# Redesigning an antibody Fv against a serine acetyltransferase

The target, a serine acetyltransferase from Bacillota (possibly one domain of it): MGFNKIFYFLIKHRNNPLLGKLFTSLLKLLGLELPQSVILGKNVIFPHLGGNIVIHPDTIIGDNVNIYHGVTIGRADAHISREISKLKNIIIEDNVNLFAGAKILGKEDNLIVRSGTIVGANSVLLTSTQPNEIWVGIPAKKIGAR

The starting Fv, made of VH and VL: VH: QVQLQESGPGLVAPSQSLSITCTVSGFSLTAKAINWVRQPPGKGLEWLGMIVSDDYIKYNSALKSRLSISKDNSKSQVFLKMNSLHTDDTARYYCARRYQTALGYWGQGTTLTVSS VL: DIVLTQSPASLSASVGETVTITCRASGNIYHILAWYQQKQGKSPQLLVYSAANLMDGVPSRFSGSGSGTQYSLKINSLQPEDFGSYYCQHSMNFLLTFGGGTKLEIK

Structure prediction before any mutation:
Amino acid sequence: MGFNKIFYFLIKHRNNPLLGKLFTSLLKLLGLELPQSVILGKNVIFPHLGGNIVIHPDTIIGDNVNIYHGVTIGRADAHISREISKLKNIIIEDNVNLFAGAKILGKEDNLIVRSGTIVGANSVLLTSTQPNEIWVGIPAKKIGAR
Amino acid sequence: QVQLQESGPGLVAPSQSLSITCTVSGFSLTAKAINWVRQPPGKGLEWLGMIVSDDYIKYNSALKSRLSISKDNSKSQVFLKMNSLHTDDTARYYCARRYQTALGYWGQGTTLTVSS
Amino acid sequence: DIVLTQSPASLSASVGETVTITCRASGNIYHILAWYQQKQGKSPQLLVYSAANLMDGVPSRFSGSGSGTQYSLKINSLQPEDFGSYYCQHSMNFLLTFGGGTKLEIK
């Protein structure tokens, strides 16, 4: 059985009522932290499979999204308790590319990575985007559009 | 406590447009997706669509050409608009919020009758 | 698109009986299946999510099971408050599909 097949099998079955928690734990060992609560659209691809990917439980991921290794989708306010945090959802819309090591860090309300956005490798995105934008840097800034 | 409440015109003539409002409380509308579901008299449930953000909306493909969903986060309201009404659109219309992989919270529904 | 076929469409049973309602999907739905109860004149209420997880407050006489394309809701020892309509529902990729419903009537 190919490693790609095992990896995507675990993703597909992570909501199994008996085995789902085992499958999410196995995914974590394979380098993907993908909570059962995360909504995935169609054709969400991890081009290098795991590799220290962390996805916040309140994340919604649309269709045709690529998530490279080293990506973190999480809280910018991790120093305060979740009960005090104002972050609600992190939304990765359709056709988004999150390149290797990108950090998508929300702190207030929704952080929305709009459709077609590219977040460059090792960039730190702290604010929502508009559709089809290209964001790079630390902190990420818009450098163009597609 | 999570609450959703639908309000609409009740009676509408064929070929006109429907506008139904879902007012929510007990949670932030910006935090959760809202789904629309209808039920014709004596029939089953039909999903119409859902909205996450102003630019992230999914529709039932069979009805997509006639549907528009929008929201006003400051008023905690979600709107369902349907054009070119037929008598077959007579139904009870619900808004609902997701819980886990399902719809855990429902409004009471509002009845729309499409009649000449 | 996934189609859900619910059976039976209607069912008569007596208090104390055990009934099973089935939901067949046109393709694998990976346990992402919910069951709802709807009493006449009321909104649907979520009973079971992810095939077998009971909502808080749902009596343990309800149980969901299944895998792949075939799922069931079992109600042990029917009570008078259990009569009404039951719907299965699948959600995947933000799209929701309901089964046709099962009307459970007192005999």
């Amino acid at each position: 059985m190919g490693f790609n097949k095992i990896f995507y099998f675990l993703i597909k079955h992570r909501n199994n009522p008996l085995l789902g928690k085992l499958f999410t734990s196995l995914l974590k060992l394979l380098g993907l932290e993908l909570p059962q609560s995360v909504i995935l659209g169609k054709n969400v691809i991890f081009p290098h499979l795991g590799g220290n990917i962390v996805i916040h439980p309140d994340t919604i991921i649309g269709d045709n999204v690529n998530i490279y290794h080293g990506v973190t989708i999480g809280r910018a306010d991790a120093h305060i308790s979740r009960e005090i945090s104002k972050l609600k959802n992190i939304i990765i819309e359709d056709n988004v590319n999150l390149f290797a090591g990108a950090k998508i860090l929300g702190k207030e309300d929704n952080l929305i990575v709009r459709s077609g956005t590219i977040v460059g490798a090792n960039s730190v995105l702290l604010t929502s985007t508009q559709p089809n934008e290209i964001w790079v840097g630390i902190p990420a800034k818009k450098i163009g559009a597609r | 406590q999570v609450q959703l409440q639908e309000s609409g015109p009740g009676l509408v003539a064929p070929s006109q447009s429907l506008s139904i409002t879902c007012t929510v409380s007990g949670f932030s509308l910006t935090a959760k997706a809202i789904n629309w579901v209808r039920q014709p008299p004596g029939k089953g449930l039909e999903w119409l669509g859902m909205i996450v953000s102003d630019d992230y909306i999914k529709y039932n493909s069979a009805l997509k050409s006639r549907l528009s969903i929008s929201k006003d986060n400051s008023k905690s309201q979600v709107f369902l608009k349907m054009n070119s009404l037929h008598t077959d659109d007579t139904a009870r219309y619900y808004c609902a919020r997701r819980y886990q992989t399902a719809l855990g919270y429902w409004g009471q529904g509002t009845t729309l009758t499409v009649s000449s | 698109d996934i189609v859900l076929t619910q059976s039976p469409a209607s069912l008569s049973a007596s208090v104390g009986e055990t009934v099973t309602i089935t939901c067949r999907a046109s393709g694998n739905i990976y346990h992402i299946l919910a069951w709802y109860q709807q009493k006449q004149g009321k909104s649907p209420q979520l009973l079971v999510y992810s095939a077998a997880n009971l909502m808080d407050g749902v009596p343990s006489r309800f149980s969901g099971s299944g895998s792949g394309t075939q799922y069931s809701l079992k109600i042990n020892s029917l009570q008078p408050e259990d009569f009404g309509s039951y719907y299965c529902q699948h959600s995947m990729n933000f799209l929701l599909t309901f089964g046709g419903g099962t009307k459970l009537e007192i005999k």

The site included the target's helical K12 and H13 and the loop after them, a loop from Q36 to K42, and strands bearing I60, I61, I91 and I112, with charged loop residues such as D63, E93, D94 and R114 nearby. Numbering is sequential along each chain rather than by an antibody scheme, and residues without a VH or VL label belong to the target.

All structures and binding changes here were predicted by a computational model, not observed. Each step made one or more replacements in the best design so far, beginning with an Fv that the model could not place reliably on the target.

## Step 1: VL N93I

Isoleucine replaced the polar VL N93 in CDR-L3, whose contacts were unknown. Set against the starting design, the variant was predicted to be a weaker binder. It also lacked a reliable placement, so no contacts could explain the result, and the replacement was dropped.

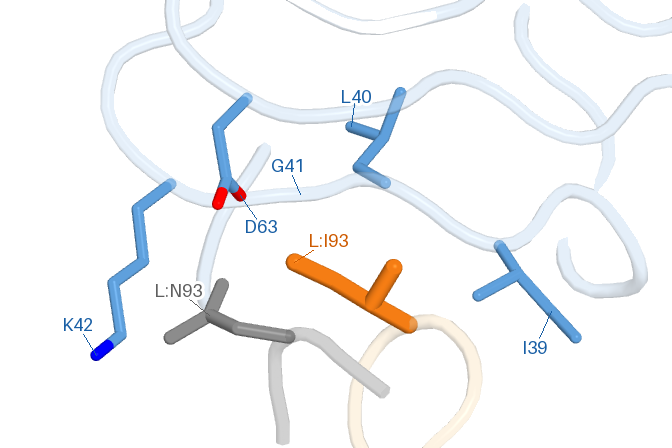
VL N93I is shown near target I39 to K42 and D63, with the old side chain gray, the new one orange and target residues blue. These views use one predicted model apiece and draw its polar contacts as dashes; some don't hold up in repeat predictions, and the text doesn't count them.

## Step 2: VH D55S

Serine replaced the acidic VH D55 in CDR-H2, which likewise had no known partners. The predicted grip on the target tightened greatly, and this became the best design so far.

The Fv now had a defined position, with VH S55 hydrogen-bonded to E93 and R114. Aspartate would probably have been repelled by E93, whereas a small neutral hydroxyl can donate a hydrogen bond to an acid and accept one from arginine.

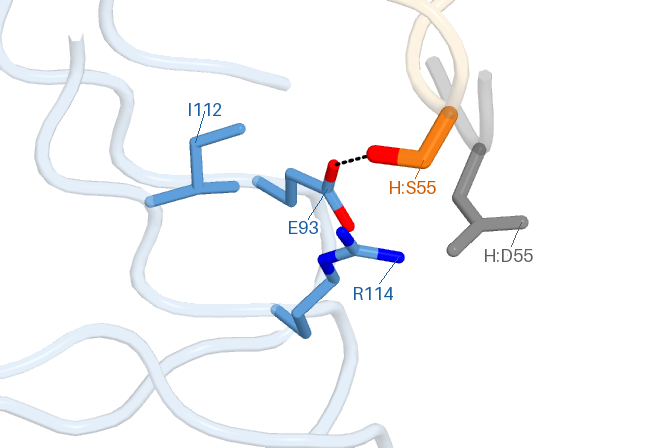
VH D55S is shown with target E93, I112 and R114.

## Step 3: VH Y56F

This replacement removed the hydroxyl of VH Y56 in CDR-H2, which lay against E93 and D94 and hydrogen-bonded to D94. Carrying it, the Fv was predicted to bind far worse than the best design so far.

The phenylalanine lay against I60, G62 and I91 instead, and backbone contacts elsewhere were rearranged, with VH A31 losing its hydrogen bond to N89. In this setting, the nonpolar contacts apparently did not make up for what was lost. Tyrosine stayed.

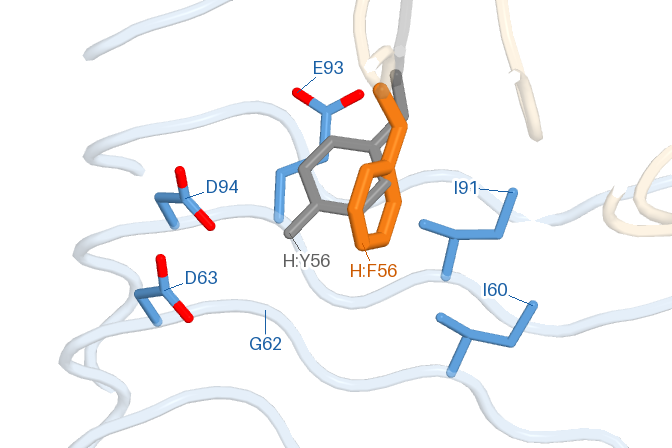
VH Y56F is shown with target I60, G62, D63, I91, E93 and D94.

## Step 4: VH T101Y + VL H31Y

VH T101 in CDR-H3 only grazed N15, while VL H31 in CDR-L1 rested on N16 and P17. With tyrosine at both positions, predicted binding was superior to that of the best design so far, and both were carried forward.

VH Y101 lay against I39 and hydrogen-bonded to the L40 backbone. VL Y31 covered H13, N15, N16 and P17, with hydrogen bonds to H13 and N16. Elsewhere, VH S53 gained a hydrogen bond to E93. Tyrosine's broad ring and far-reaching hydroxyl plausibly suited both loops, though the gain could not be divided between the replacements.

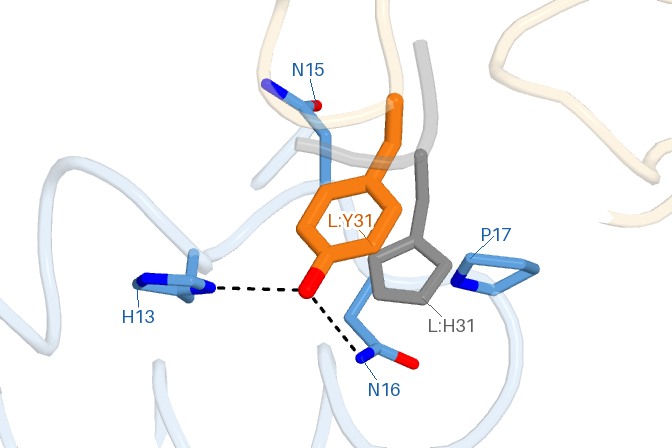
VL H31Y is shown with target H13, N15, N16 and P17.

## Step 5: VH S55Q + VL N53G

VH S55 held E93 and R114 by hydrogen bonds, and VL N53 in CDR-L2 just brushed P17. In the model, replacing them with glutamine and glycine strongly disfavored complex formation.

VH Q55 hardly engaged E93 or R114, and VL G53 had no lasting contact. The hydrogen bonds from VH S53 to E93 and from VH Y56 to D94 also disappeared. Glutamine may have been too long for this spot, although the glycine could have contributed. Neither was kept.

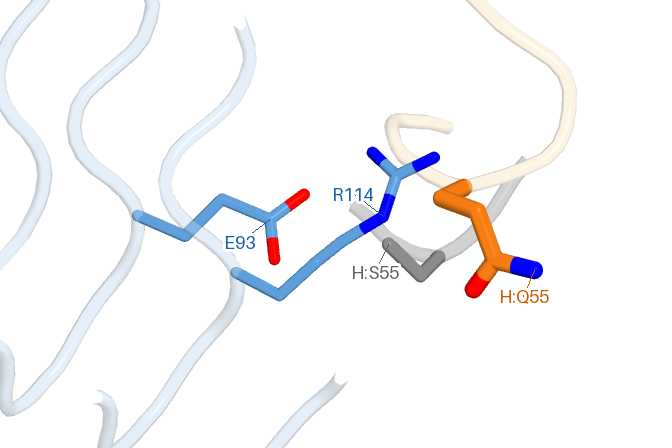
VH S55Q is shown with target E93 and R114.

## Step 6: VH S28T + VH V52P

VH S28 in CDR-H1 lightly touched K88, and VH V52 in CDR-H2 sat against I91. With threonine and proline in their places, predicted binding was sharply reduced.

The Fv adopted a different pose, in which VH T28 had no steady partner and VH P52 only skimmed E83. Proline restricts the backbone and removes its amide hydrogen, so it may have distorted CDR-H2, but it was not tested alone. The pair was discarded.

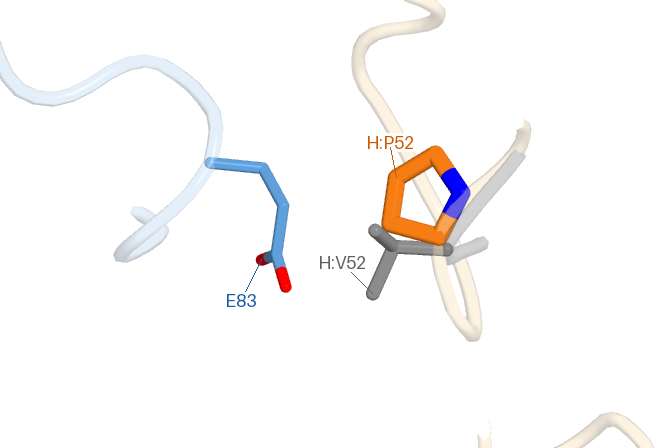
VH V52P is shown near target E83, with the old binder laid onto the new pose.

## Step 7: VH A31H + VH Y101N

VH A31 in CDR-H1 lay against K88, and VH Y101 engaged I39 and the L40 backbone. The variant with histidine and asparagine at these positions was predicted to be a much weaker binder and was set aside.

The model could no longer place the Fv with confidence. Histidine might have crowded K88, and asparagine lacks tyrosine's ring and reach, but either or both could have been responsible.

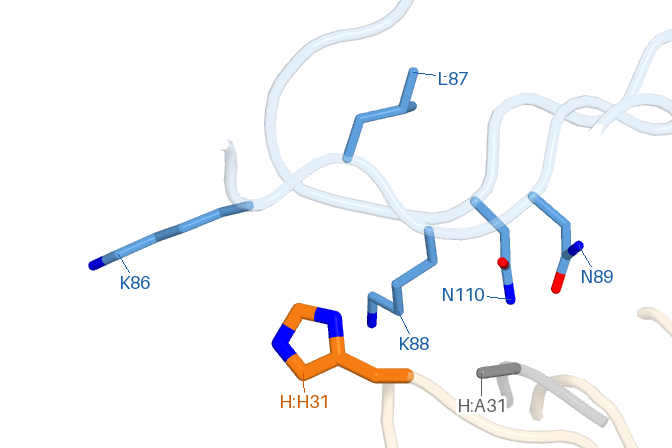
VH A31H is shown with target K86, L87, K88, N89 and N110.

## Step 8: VH I57K

Lysine replaced VH I57, a CDR-H2 residue with no consistent target contact. The predicted grip loosened greatly, so isoleucine was retained.

The lysine found no partner either, yet VH S53 lost its hydrogen bond to E93 and VH Y56 let go of D94. The effect was presumably indirect: a residue that does not touch the target can still help position neighbors that do.

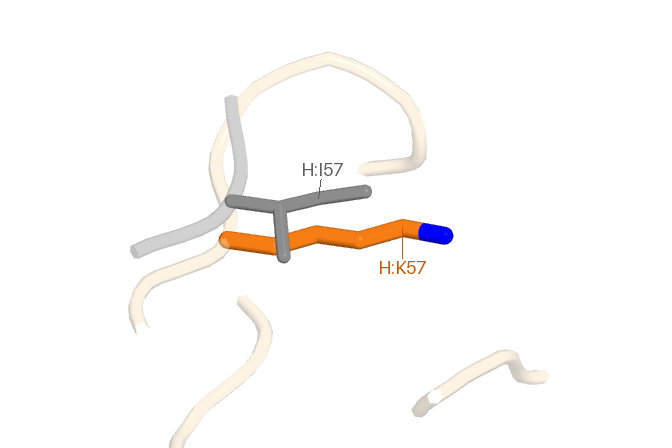
VH I57K is shown, with no target residue close enough to be drawn.

## Step 9: VL M92E

VL M92 in CDR-L3 had no regular contact with the target. Carrying glutamate there, the Fv was predicted to bind worse than the best design so far.

VL E92 did form a salt bridge with K42, but VH S53 and VH S55 both lost their hydrogen bonds to E93, and VH T30 lost one to D109. An exposed salt bridge often gains little over contact with water, and this one seemingly did not offset those losses. Methionine stayed.

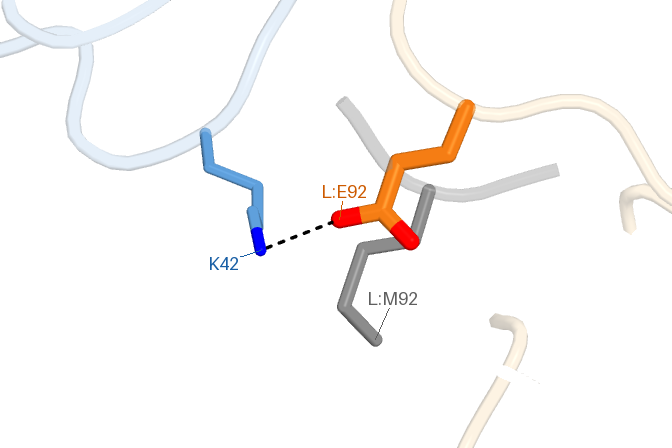
VL M92E is shown with target K42.

## Step 10: VH K58P + VL Y31F

VH K58 in CDR-H2 formed salt bridges with D63 and D94, and VL Y31 covered the H13 to P17 stretch, hydrogen-bonding to H13 and N16. With proline and phenylalanine substituted, predicted binding was far inferior, and neither was adopted.

No dependable pose remained. The pair removed a positive charge facing acidic residues, constrained the CDR-H2 backbone and deleted a hydrogen-bonding hydroxyl. Any of these could have mattered.

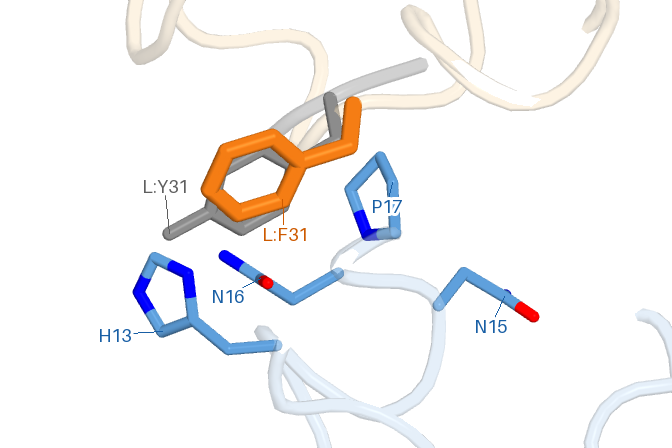
VL Y31F is shown with target H13, N15, N16 and P17.

## Step 11: VL I32T + VL F94L

VL I32 in CDR-L1 made marginal contact with N15, while VL F94 in CDR-L3 spread across I39, I60, I61 and G62. Changing them to threonine and leucine was predicted to disfavor complex formation.

VL T32 had no persistent contact, and VL L94 reached only I39. Leucine was probably too small to cover this hydrophobic patch, though the threonine's share was unknown. The original residues were kept.

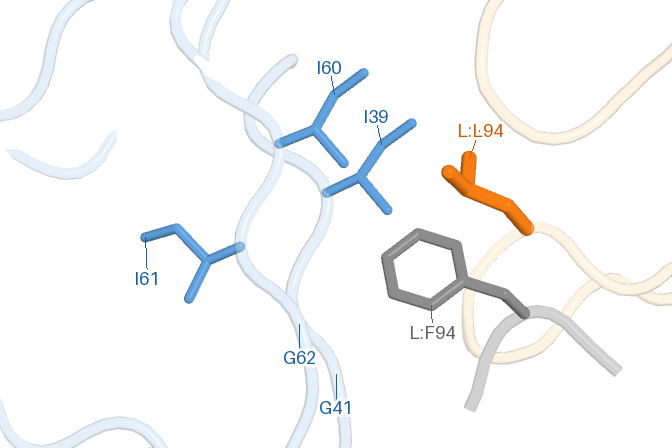
VL F94L is shown with target I39, G41, I60, I61 and G62.

## Step 12: VH S53V + VL N93G

VH S53 in CDR-H2 hydrogen-bonded to E93, and VL N93 lay against K42 and D63. With valine and glycine in their places, predicted binding was enhanced, and the variant became the best design so far.

VH V53 gave up the hydrogen bond and nestled against I91 and I112. VL G93 only skirted I39, L40 and G41, while its neighbor VL M92 now rested on K42. Valine plausibly buried hydrophobic surface and glycine may have let CDR-L3 settle, but neither was tested separately.

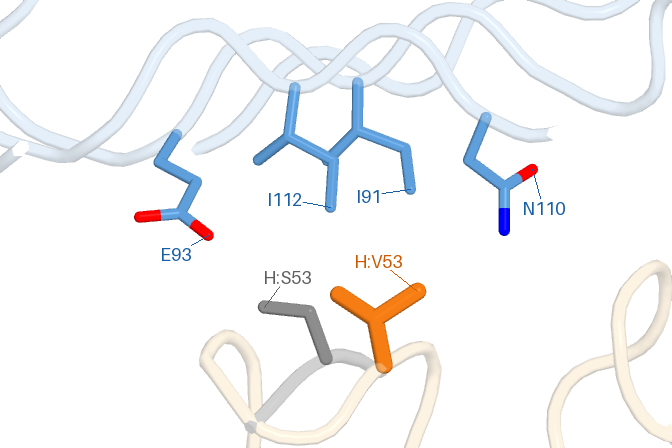
VH S53V is shown with target I91, E93, N110 and I112.

## Step 13: VL Y31N

This time VL Y31, still covering H13, N15, N16 and P17, was replaced alone. The asparagine variant was predicted to be a far weaker binder.

VL N31 made no stable contact. Although asparagine can form hydrogen bonds, it apparently lacked the length and flat surface to engage this loop. The result supported the value of the tyrosine, which remained.

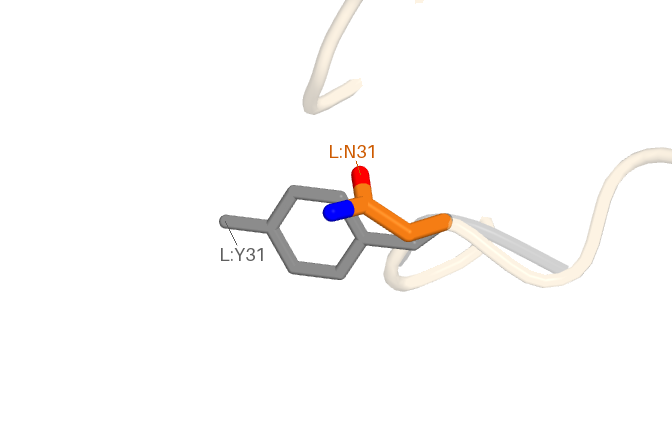
VL Y31N is shown with the old binder laid onto the new pose and no target residue close enough to be drawn.

## Step 14: VH Y56F

The replacement from step 3 was repeated on the current design, where VH Y56 still touched E93 and D94 and hydrogen-bonded to D94. The predicted grip neither tightened nor loosened appreciably, and tyrosine was left in place.

The phenylalanine lay against I60 and E93, with no contacts lost elsewhere. The hydroxyl's importance thus seemed to depend on context, perhaps because the replacements adopted since step 3 had steadied the interface.

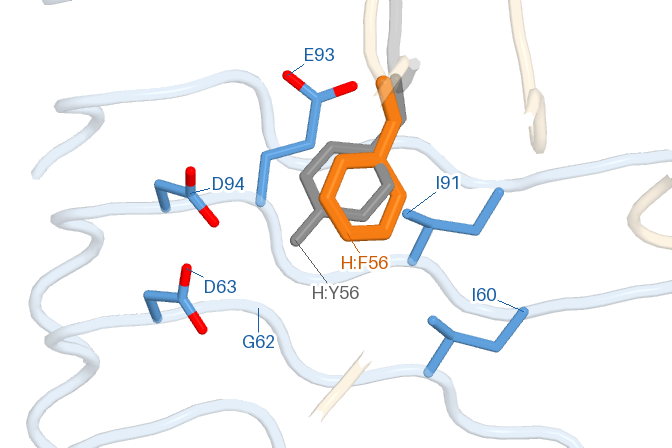
VH Y56F is shown with target I60, G62, D63, I91, E93 and D94.

## Step 15: VL Y30A + VL A52P

VL Y30 in CDR-L1 lay against K12 and H13, and VL A52 in CDR-L2 against P17. Carrying alanine and proline respectively, the Fv was predicted to bind far worse, and the pair was rejected.

Both new residues kept the same partners, but hydrogen bonds vanished from VL Y31 to H13, from VH Y101 to L40 and from VH A31 to N89. Losing the ring, stiffening the backbone, or both may have shifted the whole fit.

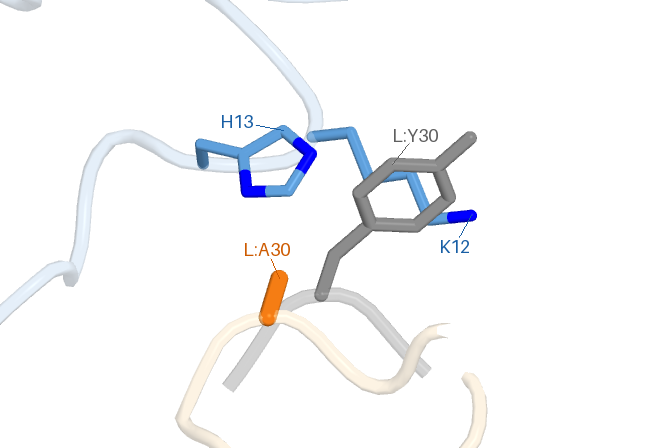
VL Y30A is shown with target K12 and H13.

## Step 16: VH Y101E

Glutamate replaced VH Y101, which rested on I39 and hydrogen-bonded to the L40 backbone. Against the best design so far, predicted binding was greatly inferior, so tyrosine stayed.

VH E101 held no steady contact, and VL Y31 lost its hydrogen bond to H13. A charged carboxylate probably made a poor neighbor for I39 and could not reproduce the tyrosine's fit.

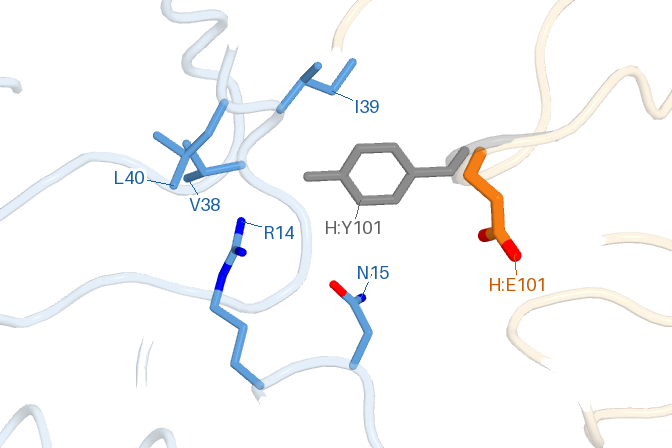
VH Y101E is shown with target R14, N15, V38, I39 and L40.

## Step 17: VH V52I

VH V52, by now only lightly touching I60 and I91, was lengthened to isoleucine. In the model, this left complex formation essentially unaffected.

VH I52 made fuller contact with I60, so the position seemed to tolerate a slightly larger branched residue without benefiting. Valine was retained.

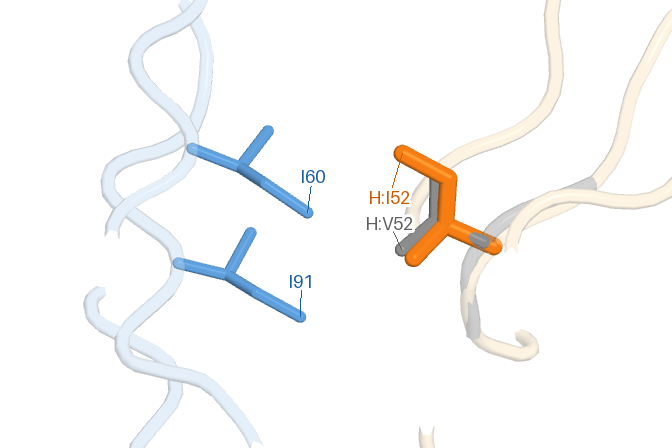
VH V52I is shown with target I60 and I91.

## The resulting design

The best design overall came from step 12 and carried VH S53V + VH D55S + VH T101Y + VL H31Y + VL N93G. It had a confidently modelled interface and was predicted to bind far better than the start.

Its sequence: VH: QVQLQESGPGLVAPSQSLSITCTVSGFSLTAKAINWVRQPPGKGLEWLGMIVVDSYIKYNSALKSRLSISKDNSKSQVFLKMNSLHTDDTARYYCARRYQYALGYWGQGTTLTVSS VL: DIVLTQSPASLSASVGETVTITCRASGNIYYILAWYQQKQGKSPQLLVYSAANLMDGVPSRFSGSGSGTQYSLKINSLQPEDFGSYYCQHSMGFLLTFGGGTKLEIK

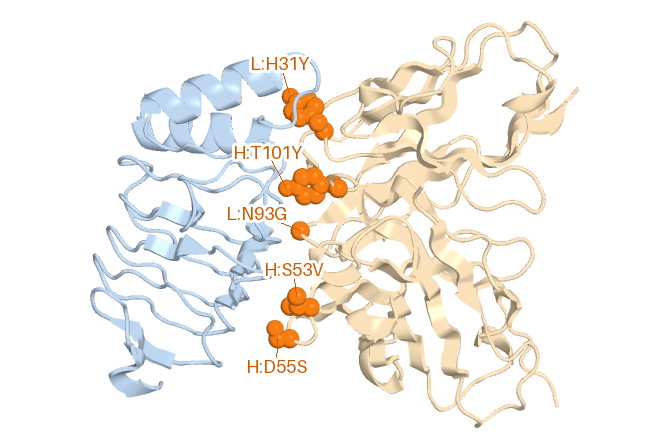
The whole final complex is shown with the target pale blue, the binder pale orange and side chains that differ from the start as orange spheres.

## What this target wants from a binder

The predictions favored tyrosine at VL 31, to cover H13 to P17, and at VH 101, to meet I39 and the L40 backbone. Hydrophobic residues met the target's isoleucines, with VL F94 on I39, I60 and I61 and VH V53 on I91 and I112, although both were judged only in paired replacements.

At the charged patch, the predictions favored a small neutral serine at VH 55, between E93 and R114. Beside it, VH K58 paired with D63 and D94, and VH Y56 bonded to D94, though phenylalanine served about equally well there in the final design. VL Y30 on K12 and H13, and the VH T30 and VH A31 backbone on N110 and N89, held the edges.

The predictions argued against acids at VH 55, VH 101 and VL 92, asparagine at VL 31, and lysine at VH 57. Every variant that put proline into a CDR also fared much worse, though always alongside another replacement. A new contact was worth little when it came at the cost of established ones elsewhere.